The target is WD repeat-containing protein 75-like isoform X1 from Camelina sativa.

Target sequence: MIRGGRNNITSAPAFSKDAKKLLLCTANSVSVYSVATGLKITSLEGHTTPVTTVIVDLKSDDTFTYCWTSSLDGKIHLWEFSEPKLLKAFDTHLPIYSLVMIPSHVSCSLIAYVSVEDYSTVSKDLFAQIRRFILIEEPLPCGDILKEMEEPKPIVLSPSGELFGVCHNCNIHIWNASFGAPKHLMPKETTLRHTQLISVFAFHPNQKILAAGDVTGRVLIWKDIGNGELASVKSEDDPESSCTTFNWHSAEVTVLNFSSDGALLYSGVKEGDLVVWELDTGKKQLLPKIESPLLYFIFSSDPTLSSGIAALCTANHCVQLYNLLSDHEVSEMQVQVCERNHQPDNDGVRVRKFCFFYLT

Starting minibinder sequence: MKEVEIELTDAEIDALVRFIMREFRRMDPEERRRFIRELRERFDRDFMEYLLERLEVYKEILKNHRELLREIIEEIRR

Co-folded model of the target and the binder:
């Protein structure tokens, strides 16, 4: 049941491995849509609070229908999403803001890294943590803390599954995903330094390259990010740093992703401007402006597609699907999300502006 | 201070719960009473009852934070 508002898209969606299904996080559940028809197939019901992550498991045996979910209820679920069926549940007992699962080809242990909130800590200001859990059986041991922060941040996993990172202030912190597990040795980090707040970043699918967007509209490209030292610091203005800057946007970069083949980088701002960058040349192409604020922009994960399919989620709770099969062509299909959920109780909902809570 | 009306989504209400937990744990008893009084002045009774329902849900599922949530709920009901 939804109270106090609409049952909106609450986190980035995910494509199935074959790109025929799209998984949308809608409040406490995950809705599974057919890409071909735009119609809802089923939903994954089980979490008691908003779902914060959905990840399609791309390395399960020969199936296309497994996914992981996380929620503010502190639980990590493994689903078979075609029947659907909940297969496993793990409880961290901490609200989970973000989850990445280390793929089986990288680590033989089942490893989760989570961005969580822990209000029992000694520090009253550092309540957000990045934790590592080794998912064997319930009850879970307390996970290892990698980093403490003043607010939770999303974790980004490289497409290869070998690196993950978070942005914190003007820095990006990167770790090797499988280092030290299961022996509980702490992975050492690489830090990428910038002079402005970083709003979003993405790993290149095939190379040791990272792209980042900042609050001023700059797009940064770091190369050789996983080479050599396990504990290092790289600054954008260091002559030995392989960092390139693209300047076009005049507002905070909110969406940033590489194409599936890694040749192109897509960047966008909340106002709906989207730009495609050719990495080798630095050439840019402006895409048609989106008339609603951009929330998420993701690509299908099928490596056999030369151009792929993109999903764009907007603040008006619509999902637009783009077929990228031809050079510079964009086609659109709209998926209606809000009709599958109960409408907010408009008769019982009071309109109140939220203010002054954060000033105490 | 200006009183304003707020329409919150379910995600925003859950974010408010987490904000209350963060702030409440750093307060002494007098600060807690003042904080809760300010919440009651800014939100109507129906919203405060809905907030209590959400706090009870979190108390049942977040066992590491159960005592903090119990204290918040007791202060709101006082």
């Amino acid at each position: 049941m939804i109270r106090g508002g609409r049952n909106n898209i609450t986190s980035a969606p995910a494509f199935s491995k074959d790109a025929k299904k799209l998984l949308l996080c809608t409040a406490n559940s995950v809705s599974v849509y057919s890409v071909a028809t735009g119609l809802k197939i089923t939903s994954l019901e089980g979490h008691t609070t908003p779902v914060t992550t959905v990840i399609v498991d791309l390395k399960s045996d020969d199936t296309f229908t497994y996914c992981w979910t996380s929620s503010l209820d502190g639980k990590i679920h493994l689903w078979e999403f075609s029947e659907p069926k909940l297969l496993k549940a793990f409880d961290t007992h901490l609200p989970i803001y973000s989850l990445v699962m280390i793929p089986s080809h990288v680590s033989c242990s089942l490893i989760a890294y989570v961005s969580v909130e822990d209000y029992s800590t000694v520090s009253k200001d550092l309540f957000a943590q990045i934790r590592r859990f080794i998912l064997i059986e319930e009850p879970l041991p307390c996970g290892d803390i990698l980093k403490e922060m003043e607010e939770p941040k999303p974790i980004v996993l490289s497409p290869s599954g070998e690196l993950f990172g978070v942005c914190h202030n003007c820095n990006i912190h990167i770790w090797n995903a499988s280092f030290g597990a299961p022996k509980h040795l702490m992975p050492k980090e690489t830090t990428l330094r910038h002079t402005q707040l970083i709003s979003v970043f993405a790993f290149h699918p095939n190379q040791k390259i990272l792209a980042a967007g900042d609050v001023t509209g700059r797009v940064l490209i770091w190369k050789d990010i996983g080479n050599g030292e396990l504990a290092s610091v790289k600054s954008e203005d260091d002559p030995e740093s392989s960092c390139t800057t693209f300047n076009w946007h005049s507002a905070e970069v909110t969406v940033l992703n590489f194409s599936s083949d890694g040749a192109l980088l897509y960047s966008g701002v909340k106002e709906g401007d989207l730009v495609v960058w050719e990495l080798d040349t630095g050439k840019k192409q402006l895409l048609p402006k989106i008339e609603s604020p951009l929330l998420y922009f993701i690509f299908s994960s099928d490596p056999t597609l030369s151009s792929g399919i993109a999903a764009l989620c907007t603040a008006n709770h619509c999902v637009q699907l783009y077929n990228l099969l031809s050079d510079h062509e964009v086609s659109e299909m709209q998926v209606q999300v809000c009709e599958r959920n109960h409408q907010p109780d408009n008769d019982g909902v009071r309109v109140r502006k939220f203010c002054f809570f954060y000033l105490t | 201070m200006k009183e304003v009306e707020i329409e919150l989504t379910d995600a925003e209400i859950d974010a408010l719960v987490r904000f209350i937990m963060r702030e409440f744990r750093r307060m002494d008893p007098e600060e807690r009473r003042r904080f809760i009084r300010e919440l009651r002045e800014r939100f109507d009774r129906d919203f405060m009852e809905y907030l209590l329902e959400r706090l009870e849900v979190y108390k049942e599922i977040l066992k590491n934070h159960r005592e903090l949530l119990r204290e918040i709920i007791e202060e709101i009901r006082r």

None of these binders has been made or tested; all structures and binding effects are predictions.

## Mutant 1

Q: Binder Ile6, in the first strand, makes a backbone hydrogen bond with target Lys353 and rests against Lys353 and Phe354. Is predicted binding enhanced by changing isoleucine 6 to valine?

A: No, essentially unaltered, so the starting design stays. Valine keeps no consistent contact, while binder Tyr58 picks up target Leu72, perhaps compensating.

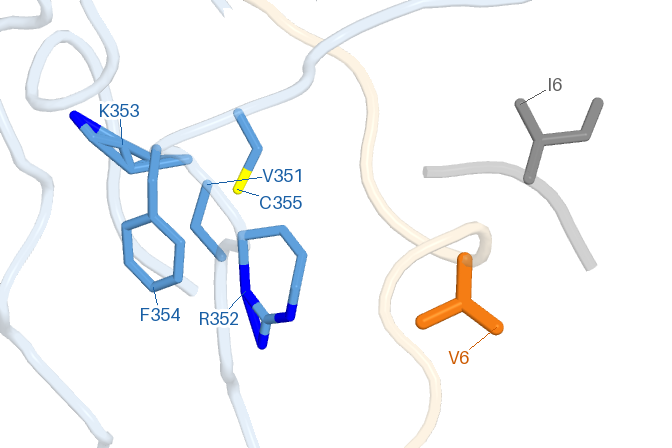
Isoleucine 6 (gray) to valine (orange), with target residues Val351 through Cys355 in blue. Here and below, any dashes link polar atoms that lie close in one sampled model; some don't hold up in repeat predictions, and the text doesn't count them.

## Mutant 2

Q: Binder Leu8, on the same strand, lies against target Phe354. With leucine 8 to isoleucine, is predicted binding stronger or weaker?

A: Stronger, making this the best design so far. The binder shifts, and Ile8 only grazes target Gly4 and Gly5. These contacts do not explain the gain.

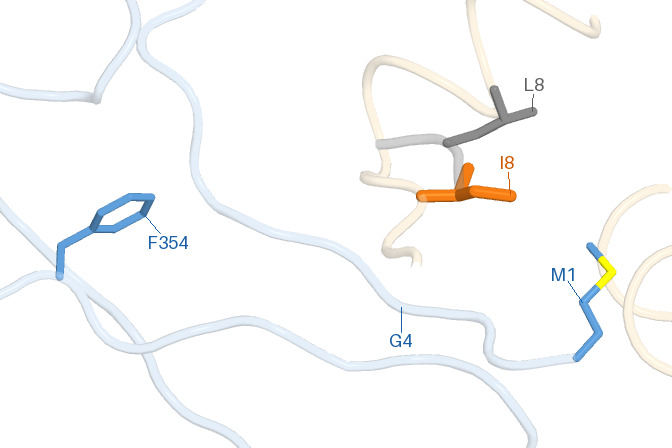
Leucine 8 to isoleucine, with target Met1, Gly4 and Phe354.

## Mutant 3

Q: Binder Ile6 now lacks a steady partner, while loop residue His65 touches target Tyr119 and hydrogen-bonds to its backbone. Gain, loss or no change in predicted binding from isoleucine 6 to valine plus histidine 65 to asparagine?

A: No change, and neither is kept. Val6 bonds backbone to backbone with target Phe354 and touches Phe356, while Asn65 preserves both Tyr119 interactions. Added contacts from binder Lys2, Glu5 and Glu7 bring no evident net benefit.

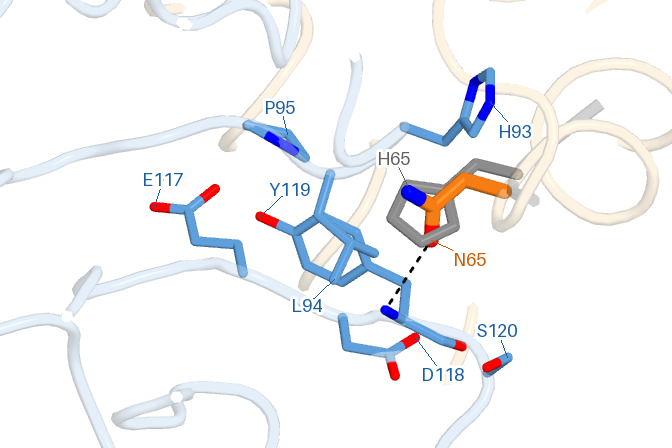
Histidine 65 to asparagine, with target His93 through Pro95 and Glu117 through Ser120.

## Mutant 4

Q: Binder Ile8 brushes target Gly4 and Gly5. How does isoleucine 8 to phenylalanine affect computed affinity?

A: It decreases sharply, so isoleucine stays. The binder can no longer be placed reliably on the target. The aromatic ring may be too bulky for a position that accepts leucine and isoleucine.

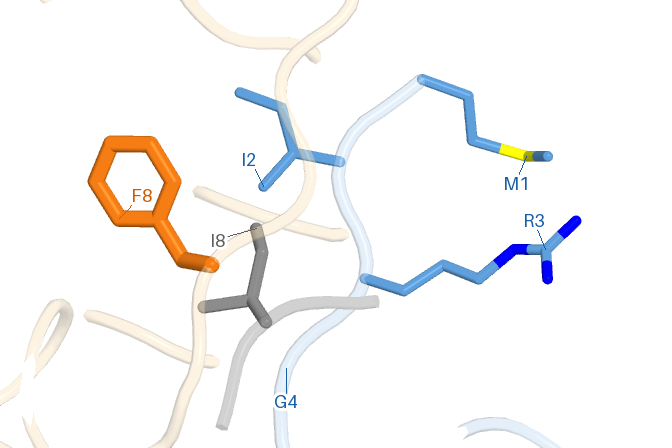
Isoleucine 8 to phenylalanine, with target Met1 through Gly4.

## Mutant 5

Q: Binder Ile6 still has no consistent contact. Is modelled binding enhanced by isoleucine 6 to valine alone, now with Ile8 present?

A: No, diminished, and the mutation is dropped. Val6 touches target Ile2, which does not explain the loss. The same mutation is neutral in the starting design, so its effect seems to depend on context.

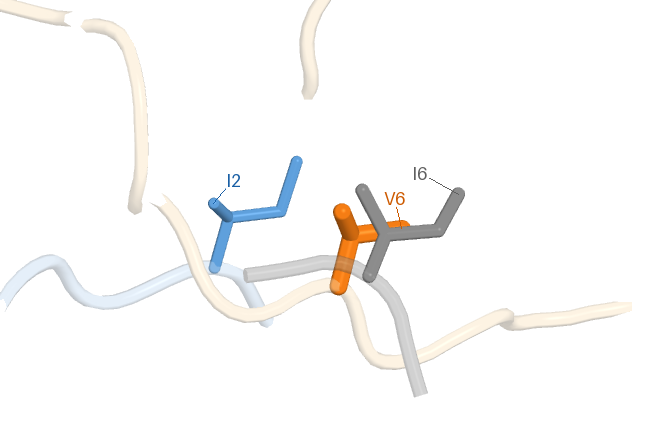
Isoleucine 6 to valine, with target Ile2.

## Mutant 6

Q: Binder Arg54, in the third helix, hydrogen-bonds to the backbone of target Thr48. Pick the word for predicted binding after arginine 54 to glutamine: stronger or weaker?

A: Much weaker, so arginine remains. No reliable bound arrangement emerges. Glutamine can donate hydrogen bonds, but it is shorter and uncharged, and may fail to anchor this helix.

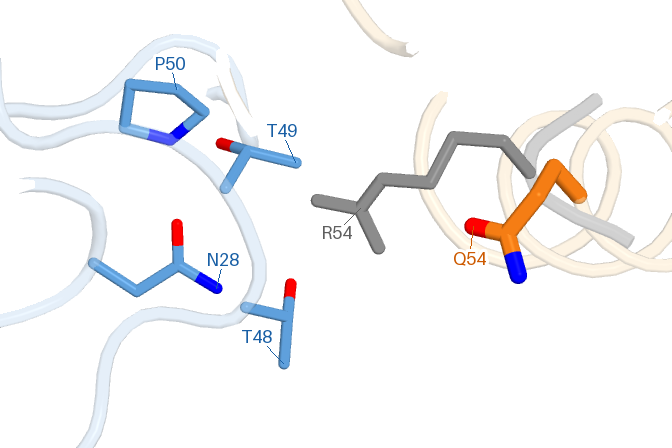
Arginine 54 to glutamine, with target Asn28, Thr48, Thr49 and Pro50.

## Mutant 7

Q: Binder Ile61, in the third helix, presses against target Asp73. Gain, loss or no change in expected binding from isoleucine 61 to alanine?

A: Gain, and the mutation is carried forward. Alanine still touches Asp73, and binder Val57 now meets target Thr48. Less hydrophobic bulk beside the charged aspartate may let the helix settle more comfortably.

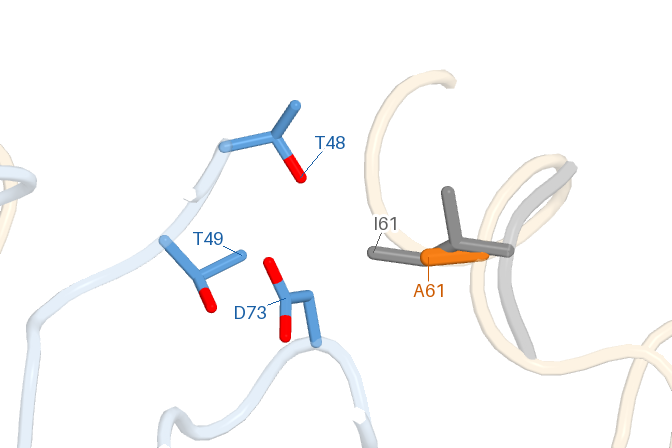
Isoleucine 61 to alanine, with target Thr48, Thr49 and Asp73.

## Mutant 8

Q: Binder Val57, a helical turn earlier, rests on target Thr48. What does valine 57 to lysine do to predicted affinity?

A: It decreases greatly, so valine stays. Lysine scarcely reaches Thr48, and the binder shifts: its Ile6 and Ile8 lose target Phe354, and its Glu7 loses target Val351. A long, charged side chain here seems to unsettle even the strand's contacts.

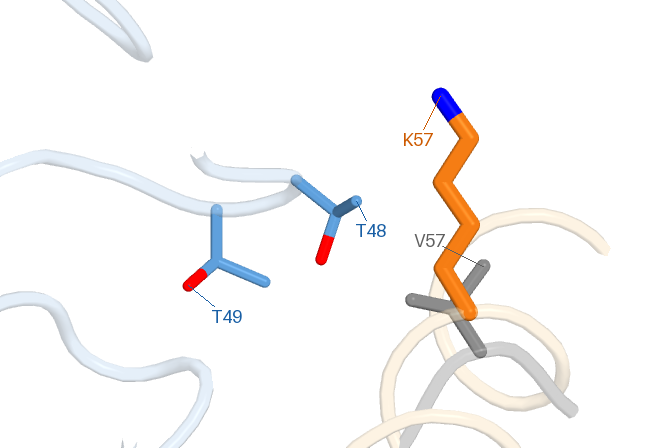
Valine 57 to lysine, with target Thr48 and Thr49.

## Mutant 9

Q: Binder Arg22, in the first helix, lies against target Tyr119 and Phe127. Is predicted binding enhanced by arginine 22 to glutamate?

A: No, diminished, and arginine is retained. Glutamate touches both rings, but binder Ile8 loses target Phe354. Aromatic faces favor cations, and target Glu117 is nearby, so a negative charge probably suits this patch less well.

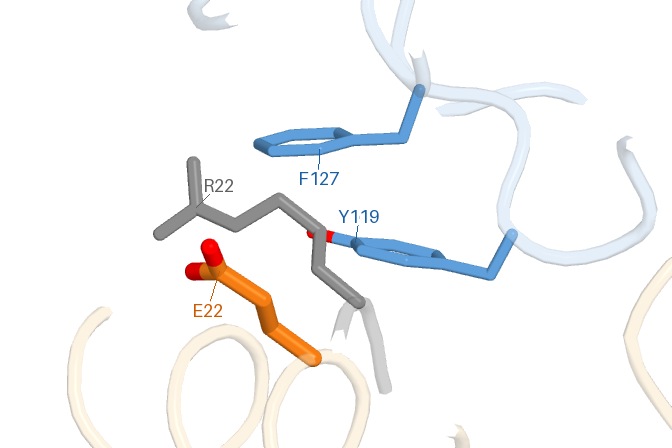
Arginine 22 to glutamate, with target Tyr119 and Phe127.

## Mutant 10

Q: In the best design so far, Ile6 makes a backbone hydrogen bond with target Phe354 and touches Phe354 and Phe356. Is computed binding stronger or weaker with isoleucine 6 to valine?

A: Neither; about equal, so isoleucine stays. Valine holds no lasting contact, and binder Arg25 loses a hydrogen bond to target Lys124. Why these losses cost so little is unclear.

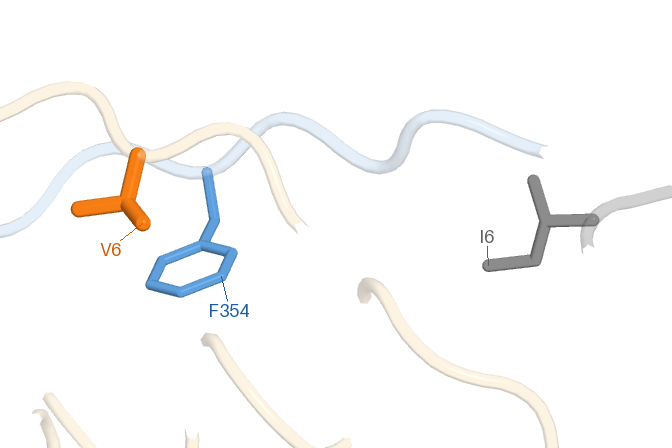
Isoleucine 6 to valine, with target Phe354 and the old binder laid onto the new pose.

## Mutant 11

Q: Binder His65 now sits against target Asp118 and Tyr119. Gain, loss or no change in modelled binding from histidine 65 to asparagine alone?

A: Loss, so histidine remains. Asparagine touches Tyr119 and bonds to its backbone but gives up Asp118, and binder Arg25 loses its bond to the backbone of target Lys124. These losses may matter: in the neutral mutant 3, histidine has no Asp118 contact to forfeit.

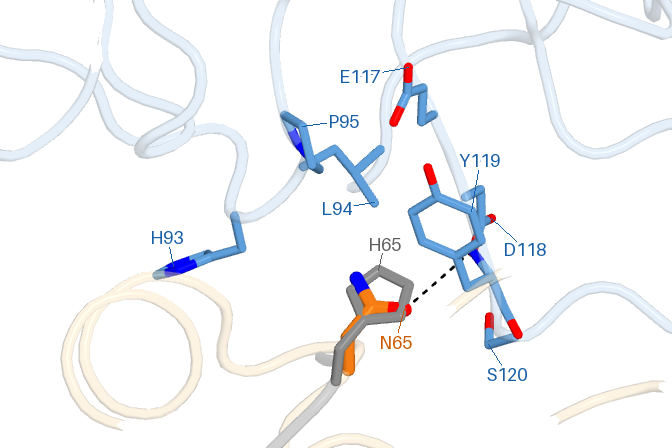
Histidine 65 to asparagine, with target residues including Leu94, Asp118 and Tyr119.

## Mutant 12

Q: Binder Asn64, in the same loop, only skims target Thr92, His93 and Leu94. How does asparagine 64 to arginine affect predicted affinity?

A: It increases, giving a new best design so far. Arginine lies against target Leu94 and forms a salt bridge with Asp118, while binder His65 gains target Pro95. Its reach and charge pairing apparently outweigh repulsion from nearby target Arg131.

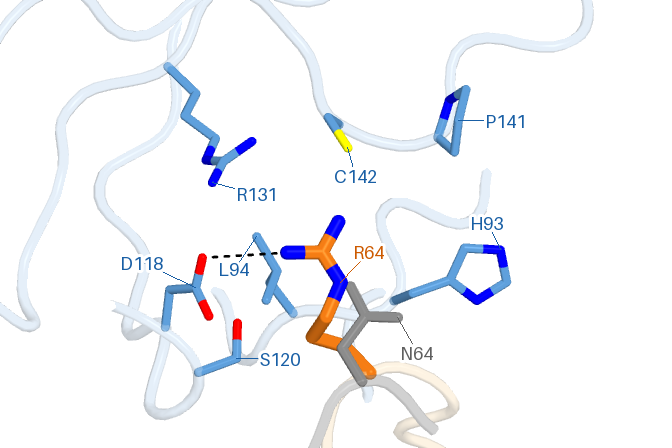
Asparagine 64 to arginine, with target residues including Leu94, Asp118 and Arg131.

## Mutant 13

Q: Binder Asp10, in the first helix, lightly contacts target Arg350 and Arg352. Is expected binding enhanced by aspartate 10 to asparagine?

A: No, greatly diminished, and aspartate stays. The binder docks differently, with Asn10 hydrogen-bonded to the backbone of target Ile9. Since the two side chains are similar in size, attraction between aspartate and the arginines probably helps position the binder.

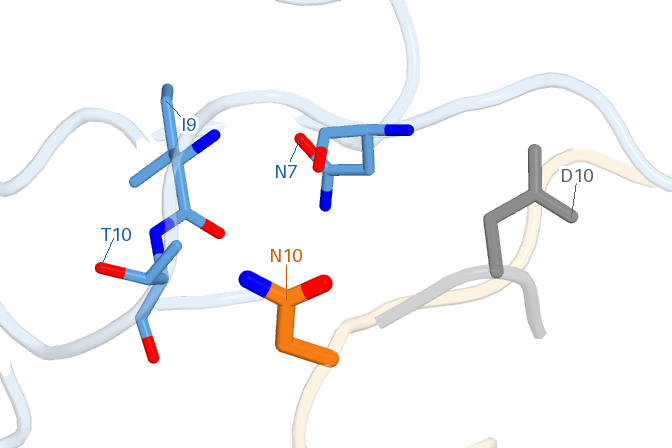
Aspartate 10 to asparagine, with target Asn7, Ile9 and Thr10 and the old binder laid onto the new pose.

## Mutant 14

Q: Binder Arg18, in the first helix, touches target Leu72 and forms a salt bridge with Glu117; binder Phe43, in a loop, has no steady contact. Is predicted binding stronger or weaker with arginine 18 to leucine plus phenylalanine 43 to tryptophan?

A: Stronger, and both are kept. Leu18 nestles against target Leu72 and Pro95, and Trp43 against target Phe354 and Phe356. Binder Arg22 takes over the Glu117 salt bridge, binder Glu7 pairs with target Arg6, and binder Lys2 meets target Tyr358, though binder Arg25, Val57 and His65 shed contacts. Better hydrophobic packing is a plausible cause, but neither mutation can be credited alone.

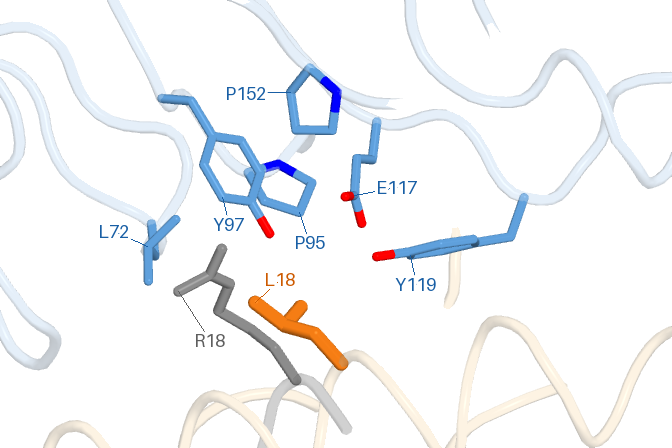
Arginine 18 to leucine, with target residues including Leu72, Pro95 and Glu117.

## Mutant 15

Q: Binder Glu7, in the first strand, forms a salt bridge with target Arg6 and touches Val351 and Lys353. Gain, loss or no change in computed binding from glutamate 7 to isoleucine?

A: Loss, so glutamate stays. Isoleucine finds no steady partner and the binder shifts, its Met1 and Lys2 leaving target Phe357 and Tyr358, although its Leu18, Phe47 and Val57 gain contacts. The salt bridge may help keep the strand aligned.

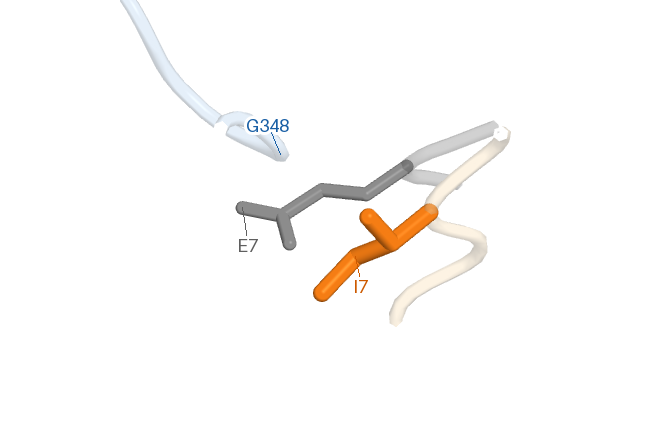
Glutamate 7 to isoleucine, with target Gly348 and the old binder laid onto the new pose.

## What the predictions favor

The best design overall is mutant 14, predicted to bind far better than the start, with a confidently modelled interface. It carries leucine 8 to isoleucine, arginine 18 to leucine, phenylalanine 43 to tryptophan, isoleucine 61 to alanine and asparagine 64 to arginine.

Final sequence: MKEVEIEITDAEIDALVLFIMREFRRMDPEERRRFIRELRERWDRDFMEYLLERLEVYKEALKRHRELLREIIEEIRR

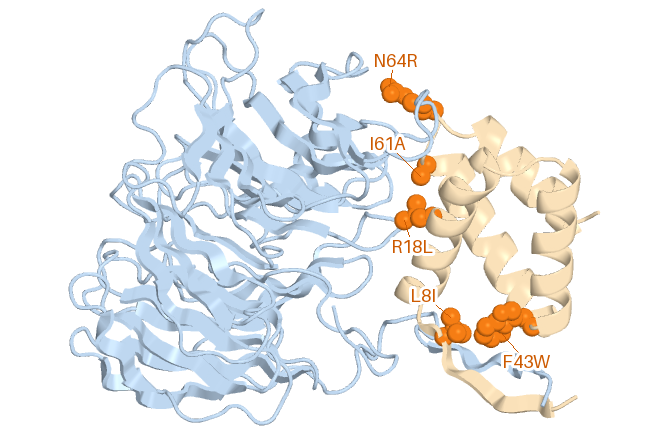
The final complex, with the target pale blue, the binder pale orange and the changed side chains as orange spheres.

The predictions favor a binder strand whose positions 2, 4, 6 and 8 pair through the backbone with the target stretch from Arg352 to Tyr358. Isoleucine suits position 8, and acidic side chains suit 7 and 10, near target arginines. Leucine at 18 and tryptophan at 43, favored as a pair, cover the target's hydrophobic patches around Leu72 and Phe354.

They also favor arginine at binder positions 22 and 64, facing target Glu117 and Asp118, and at 54, reaching the backbone of target Thr48. Compact nonpolar residues suit binder positions 57 and 61, and histidine suits 65. Binder Arg25, never varied, grips the target loop around Tyr119.

The predictions argue against phenylalanine at binder position 8, lysine at 57, reversing the charge at 22, and removing it at 7, 10 or 54.